Student: The target is a CheW-like domain-containing protein from Nitrosococcus: MSPDSIAMTSLRRLIGYQVQHQGIPCQIVEVLEEGPVLVLQEIACNRVIQPDQFGKARRWVPQILEIRVRGSSGQLTPGFLDLGVVQFLLP

The starting binder is a nanobody, numbered sequentially along its chain: QVQLQESGGGLVQAGGSLRLSCAASGTSSSPDAMGWYRQAPGKEREFVAAIDIDGGTNYADSVKGRFTISRDNAKNTVYLQMNSLKPEDTAVYYCAVAAYDRSVGDDVVYWGQGTQVTVSS

In silico complex, binder last:
């Protein structure tokens, strides 16, 4: 059995996967080749709607987050490891 | 050259326990991930468990609560403690290791030769 490299196709299996980021549910919506970088979108909101400067309620909108997979030395970042998706480092 | 040495398989009665080991040598650093797959006769190879460099784990639903994966980073060795074994766990178990290769800029996956686990009723 010859060794196999892990490539962008392995990380792209994460697209659609739901994770927790700092206690907030998110969905992985894209994987960017440079980095690589995981792009997350918040799914649910537990934020309080805050009034604007005129006292009117403001609508909450989902935020987009970027999590780098590897640091400058090729090491996995704490942000990636905290997502709990180790299975996607293997085929 | 990365090499994997698996051990710990065998024949065991249902309800029994086995502990698999897989030692990785020839890596330049601690592997990003180590894990186990299994293949029963006539079935496709399936994921069992994985563990990352910081000890984060994932398990297949069929083994949760019965199997425990662990690793010793000083020895680059991954273990699978298999408790409450069932005949359905009968398979060849394969170690898989993802080790970062700077020349590739990514992990490279290595596979063990496999070890037979047979659970009799």
């Amino acid at each position: 059995m010859s060794p196999d490299s892990i490539a962008m196709t392995s990380l792209r299996r994460l697209i659609g996967y739901q994770v927790q980021h700092q206690g907030i549910p998110c969905q992985i919506v894209e994987v960017l080749e440079e980095g690589p970088v995981l792009v997350l979108q918040e799914i649910a909101c537990n934020r309080v709607i805050q009034p604007d400067q005129f006292g009117k309620a403001r609508r909450w909108v989902p935020q987009i987050l970027e999590i780098r997979v590897r640091g400058s030395s090729g090491q996995l970042t704490p942000g990636f490891l905290d997502l709990g998706v180790v299975q996607f480092l293997l085929p | 050259q990365v090499q994997l040495q698996e051990s710990g398989g065998g024949l065991v009665q249902a309800g029994g326990s086995l502990r698999l080991s897989c030692a990785a040598s020839g890596t330049s650093s601690s592997p990003d991930a180590m894990g186990w797959y299994r293949q029963a006769p006539g079935k496709e190879r399936e994921f069992v468990a994985a563990i990352d460099i910081d000890g984060g784990t994932n398990y297949a639903d069929s083994v949760k609560g019965r199997f425990t994966i662990s690793r010793d980073n000083a020895k680059n060795t991954v273990y699978l403690q298999m408790n409450s074994l069932k005949p359905e766990d009968t398979a060849v178990y394969y170690c898989a290791v993802a080790a970062y290769d700077r020349s590739v800029g990514d992990d490279v996956v290595y596979w063990g030769q496999g070890t037979q686990v047979t659970v009799s009723s």

Where do they meet?

Tutor: The binder's CDR2 and nearby framework face the target's L81 to P91 stretch. CDR3 runs along target P3 to A7, and binder D32, D106 and D107 form salt bridges with target R70. Every structure and outcome here is a computed prediction, with no assay behind it.

Student: The first mutant combines D54G and Y100F. Binder D54 rests on target L81, and Y100 on R70 and G74. Would the modelled grip be firmer?

Tutor: Yes, and this becomes the running best. F100 keeps those contacts, while G54 only grazes L81. Removing a charge beside leucine may help, though neither mutation is tested alone.

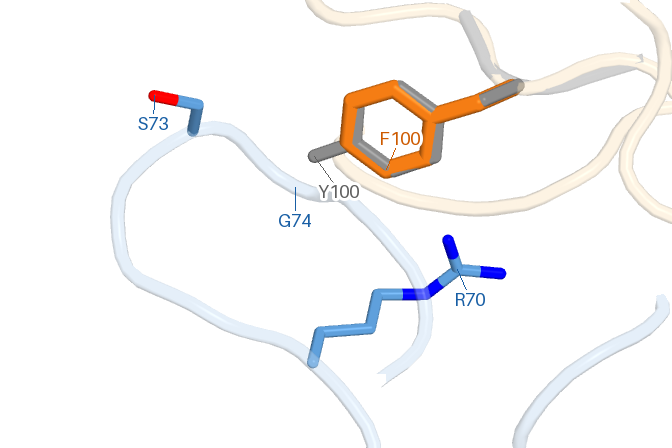
Y100F near target R70, S73 and G74, with the old side chain gray, the new orange and the target blue. Each close-up shows one of several predicted models, with close polar atoms joined by dashes; the text counts only contacts that most of the models share.

Student: Binder G56 grazes target V86, D106 hydrogen-bonds to S5 and A7, and D107 pairs with R70. Do G56Y, D106V and D107Y raise predicted binding?

Tutor: They lower it sharply and are dropped. The pose shifts: Y56 meets target G84 and V106 meets P3 and D4, but Y107 makes only glancing contacts. Polar links seem to be lost without compensation.

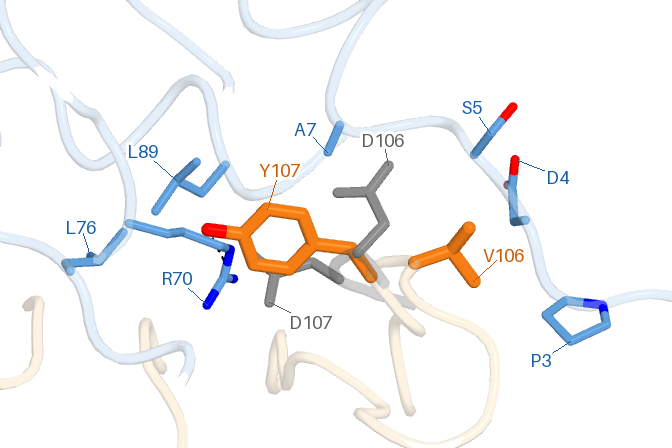
D107Y and D106V near target P3, D4, S5 and R70.

Student: With G54L, G56N and A98K, is predicted binding preserved, improved or reduced? The old residues skim target L81, V86 and L89/L90, respectively.

Tutor: Greatly reduced, with no reliable complex. Larger side chains may crowd the site, and lysine would put a charge beside leucines.

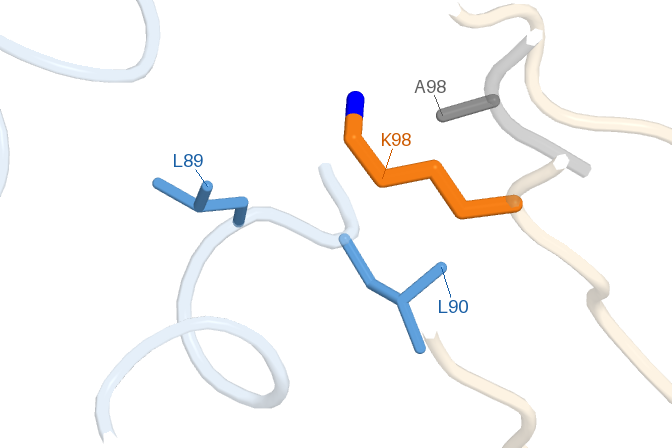
A98K beside target L89 and L90.

Student: Binder D32 pairs with target R70 and touches L76, while A96 brushes L90. Would D32F with A96F be expected to outcompete the running best?

Tutor: No, it would plausibly lose badly. No convincing pose emerges. Phenylalanine cannot form the salt bridge, and either ring might be too bulky.

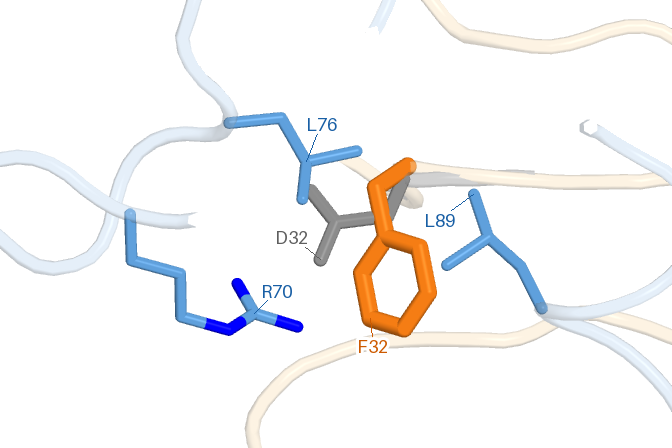
D32F laid onto the earlier pose, near target R70, L76 and L89.

Student: Binder A50 and D52 lie against target V86, with D52 also reaching L81. Would A50F and D52I hold more firmly in the model?

Tutor: No, far less firmly, and the binder has no dependable placement. Greasy side chains suit this patch chemically, so the trouble may be space.

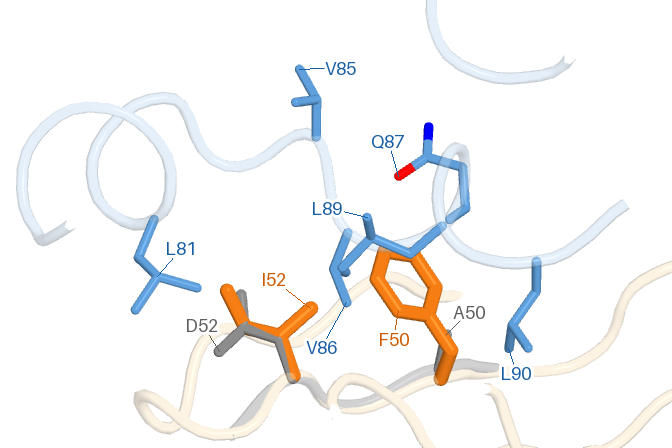
A50F and D52I laid onto the earlier pose, near target L81, V86 and Q87.

Student: Next are G56Y, A98L and D107Y. Binder G56 grazes target V86, A98 grazes L89 and L90, and D107 pairs with R70. Does predicted binding rise?

Tutor: It does, giving a new running best. In a shifted pose, Y56 meets target G84, and Y107 lies against I6, Q75 and L76, hydrogen-bonding with S5 and the L76 backbone. Binder D32 loses its R70 salt bridge, and L98 makes only light contacts. Both tyrosines appeared earlier with D106V and without A98L, so their value evidently depends on context.

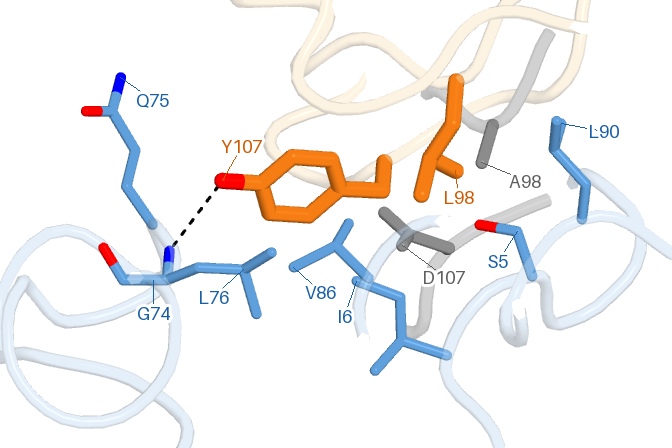
D107Y and A98L near target I6, Q75, L76 and L90.

Student: What about L98K and Y107Q, replacing that lightly touching leucine and the tyrosine against target I6 and L76? Is modelled binding preserved, improved or reduced?

Tutor: Much reduced. The pose moves, K98 hydrogen-bonds to the target's L89 backbone, and Q107 only brushes R70. Binder D32 regains its salt bridge, which apparently cannot make up for the lost ring contacts.

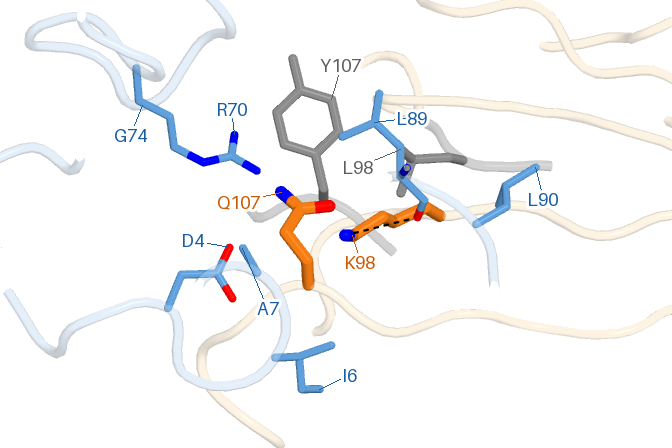
Y107Q and L98K near target I6, R70, L89 and L90.

Student: Binder D52 now touches target V86 and Q87, S103 has no lasting contact, and D106 pairs with R70. Would D52S, S103A and D106V be expected to beat the running best?

Tutor: Yes, plausibly, and all are carried forward. S52 rests on target Q87, V106 on D4, and A103 stays free. Binder Y56 gains a hydrogen bond to the D82 backbone, L98 reaches I6, and Y107's backbone bonds to D4. Shedding negative charge near the target's aspartates may let the loops settle.

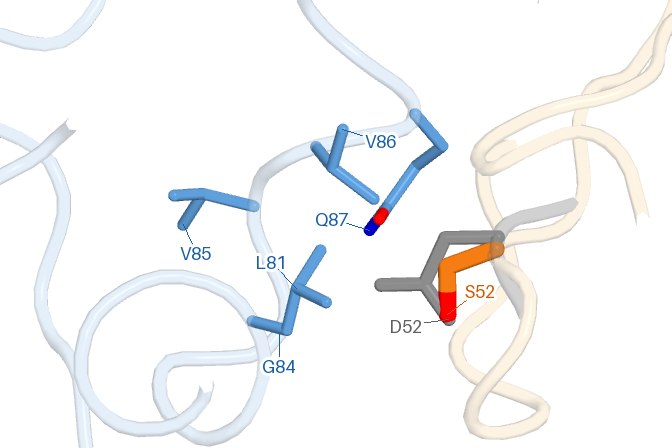
D52S near target L81, V86 and Q87.

Student: Binder D32 sits against target L76 and L81, N58 against F88, and F100 against G74 and Q75. Would D32K, N58S and F100G tighten the predicted hold?

Tutor: No, they weaken it greatly, leaving no trustworthy pose. Lysine near target R70 or the missing ring could be responsible.

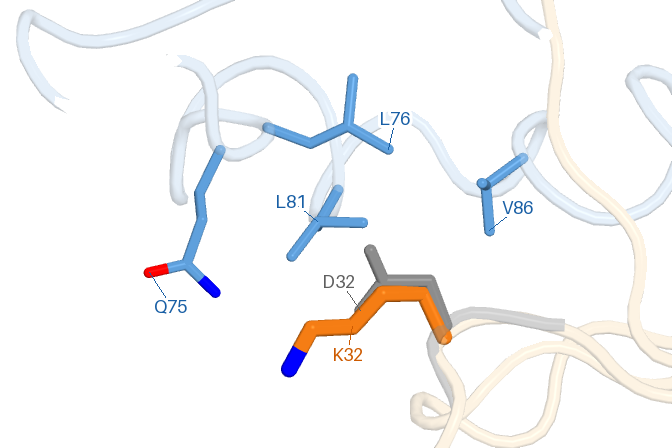
D32K laid onto the earlier pose, near target Q75, L76 and L81.

Student: Do N58I and V106N raise computed binding? Binder N58 contacts target F88, and V106 contacts D4.

Tutor: They lower it substantially. I58 touches target Q87 and F88, and N106 hydrogen-bonds to R70, but Y107's backbone loses bonds to D4 and S5, and L98 leaves I6. The new bond may draw CDR3 out of position.

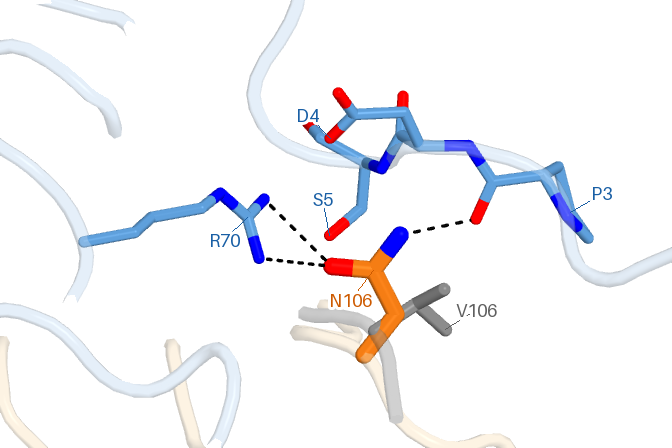
V106N near target D4, S5 and R70.

Student: Binder Y56 holds target D82 and G84, and Y107 spans D4 to I6, Q75 and L76. Following Y56N and Y107T, is predicted binding preserved, improved or reduced?

Tutor: Severely reduced, without a credible complex. These shorter side chains probably cannot cover what the rings did.

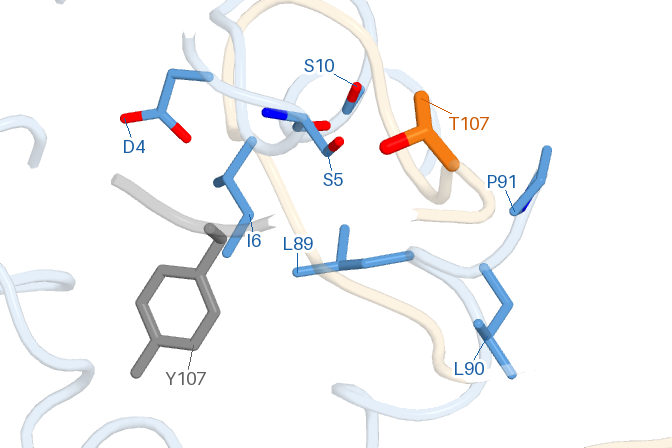
Y107T laid onto the earlier pose, near target D4, S5 and I6.

Student: Would S52G, Y56F and T57V outcompete the running best in the model? Binder S52 touches target Q87, T57 skims it, and Y56 bonds to the D82 backbone.

Tutor: Plausibly not; they look evenly matched, so the running best stays. G52 and V57 graze Q87. F56 loses the bond but still covers G84, while binder A33 and I53 gain contacts with V86 and L81. The hydroxyl seems dispensable in this combination.

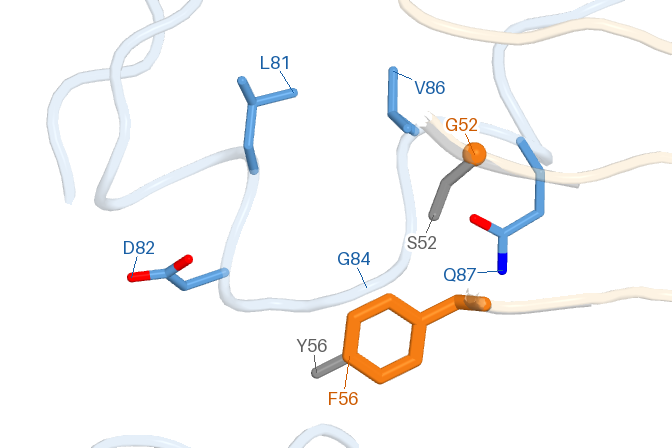
Y56F and S52G near target D82, G84 and Q87.

Student: Now N58D, V106D and Y107N, where the old residues meet target F88, D4 and the I6/L76 patch. Is the modelled hold firmer?

Tutor: No, far weaker. The binder shifts, with D58 pairing with target R13, N107 bonding to Y17 and L83, and D106 skimming D82 to G84. These new polar contacts seem a poor substitute for CDR3's former seat.

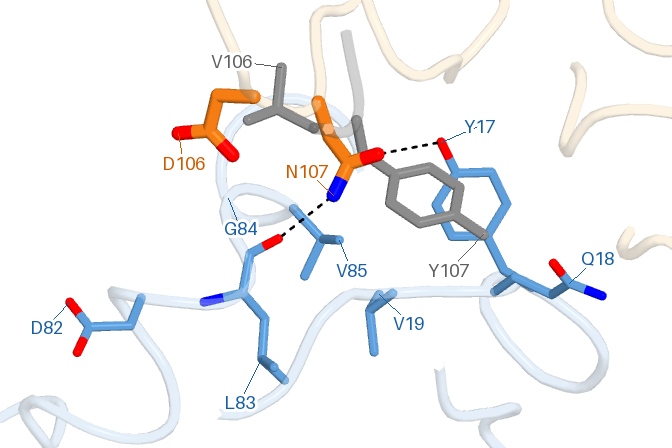
Y107N and V106D near target Y17, D82 and L83, with the old binder laid onto the new pose.

Student: Do D32I, T57S and Y107K increase predicted binding? Binder D32 touches target L76 and L81, T57 brushes Q87, and Y107 covers I6 and L76.

Tutor: They cut it drastically, and no pose is well defined. Lysine may fit poorly on that greasy patch near target R70, though I32 could also contribute.

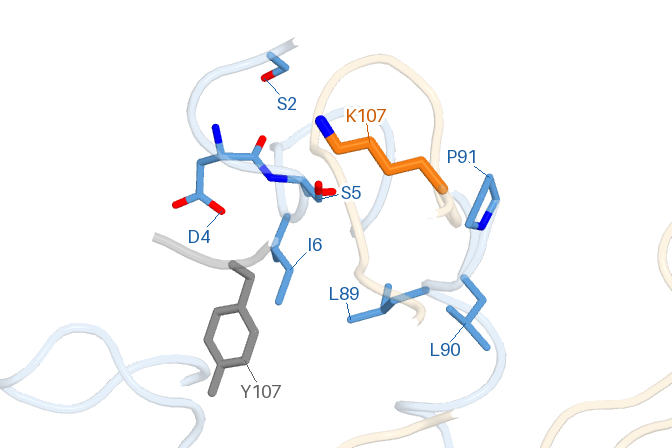
Y107K laid onto the earlier pose, near target D4, S5 and I6.

Student: Binder I51 grazes target Q87, S52 rests on it, and Y107 bonds to the L76 backbone. With I51V, S52G and Y107W, is computed binding preserved, improved or reduced?

Tutor: Strongly reduced. V51 and G52 skim Q87, and W107 keeps most of tyrosine's contacts, bonding to target G74 instead of L76. Binder Y56 loses its D82 bond, and L98 trades I6 for L89. The contacts don't explain so large a drop.

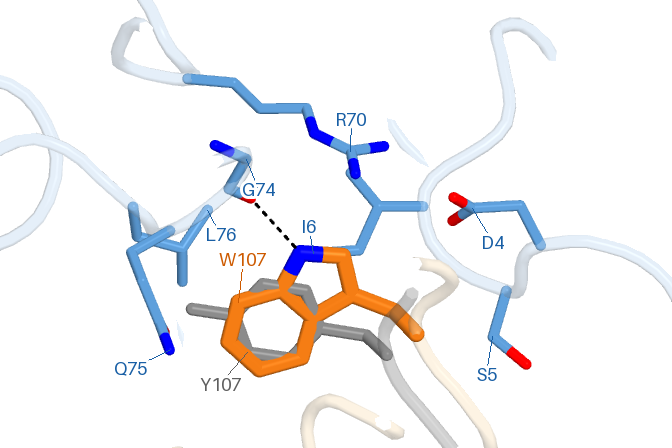
Y107W near target I6, G74, Q75 and L76.

Student: S52D and Y107D restore starting residues, replacing the serine on target Q87 and the tyrosine spanning D4 to I6, Q75 and L76. Would this mutant be expected to win?

Tutor: No, it would plausibly lose heavily. D52 touches target V86 and Q87. D107 still meets I6 and L76 but lacks the hydrogen bonds, and binder V109 loses its bond to S5. CDR3 appears less well anchored.

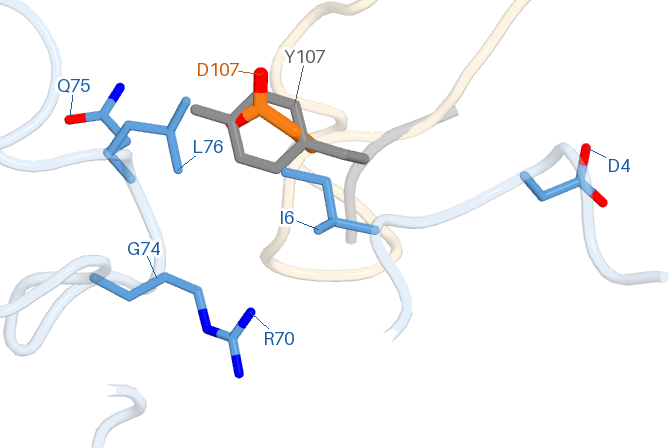
Y107D near target I6, R70 and L76.

Student: Binder N58 meets target F88, F100 meets G74 and Q75, and Y107 covers I6 and L76. Would N58M, F100H and Y107L bind more firmly in the prediction?

Tutor: No, much less firmly. The binder docks differently, with M58 on target L90, L107 at Y17 and Q18, and H100 without a lasting partner. Hydrophobicity at 107 is apparently not enough with these companion mutations.

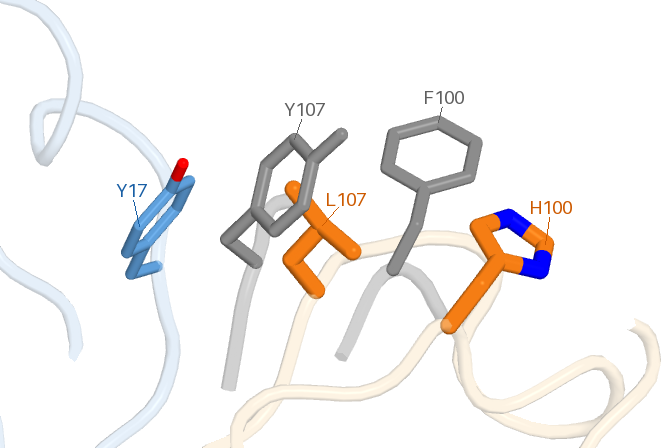
Y107L and F100H near target Y17, with the old binder laid onto the new pose.

Student: Which design comes out best overall?

Tutor: The one carrying D52S, D54G, G56Y, A98L, Y100F, S103A, D106V and D107Y. It has a confidently modelled interface and is predicted to bind far better than the start: QVQLQESGGGLVQAGGSLRLSCAASGTSSSPDAMGWYRQAPGKEREFVAAISIGGYTNYADSVKGRFTISRDNAKNTVYLQMNSLKPEDTAVYYCAVLAFDRAVGVYVVYWGQGTQVTVSS

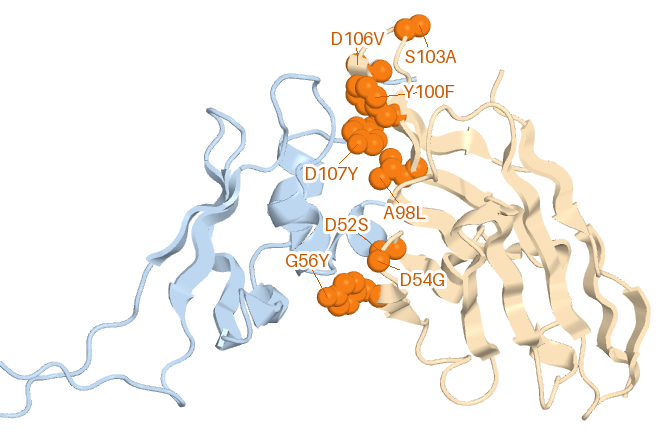
The final complex, with the target pale blue, the binder pale orange and changed side chains as orange spheres.

Student: So what does this target want?

Tutor: The predictions favor tyrosine at binder 107, covering target I6, Q75 and L76 while its backbone bonds to D4 and S5. Around it they favor leucine at 98, phenylalanine at 100 and valine at 106, with V109, Y37 and W111 against target P91. In CDR2 they favor small residues at 52 and 54, and an aromatic ring at 56 over target G84.

They argue against bulk at 50 and 96, lysine at 98, and replacing D32, N58 or Y107. Salt bridges to target R70 appear expendable when CDR3 is well seated. Since every mutant combines mutations, each single-position preference remains an inference.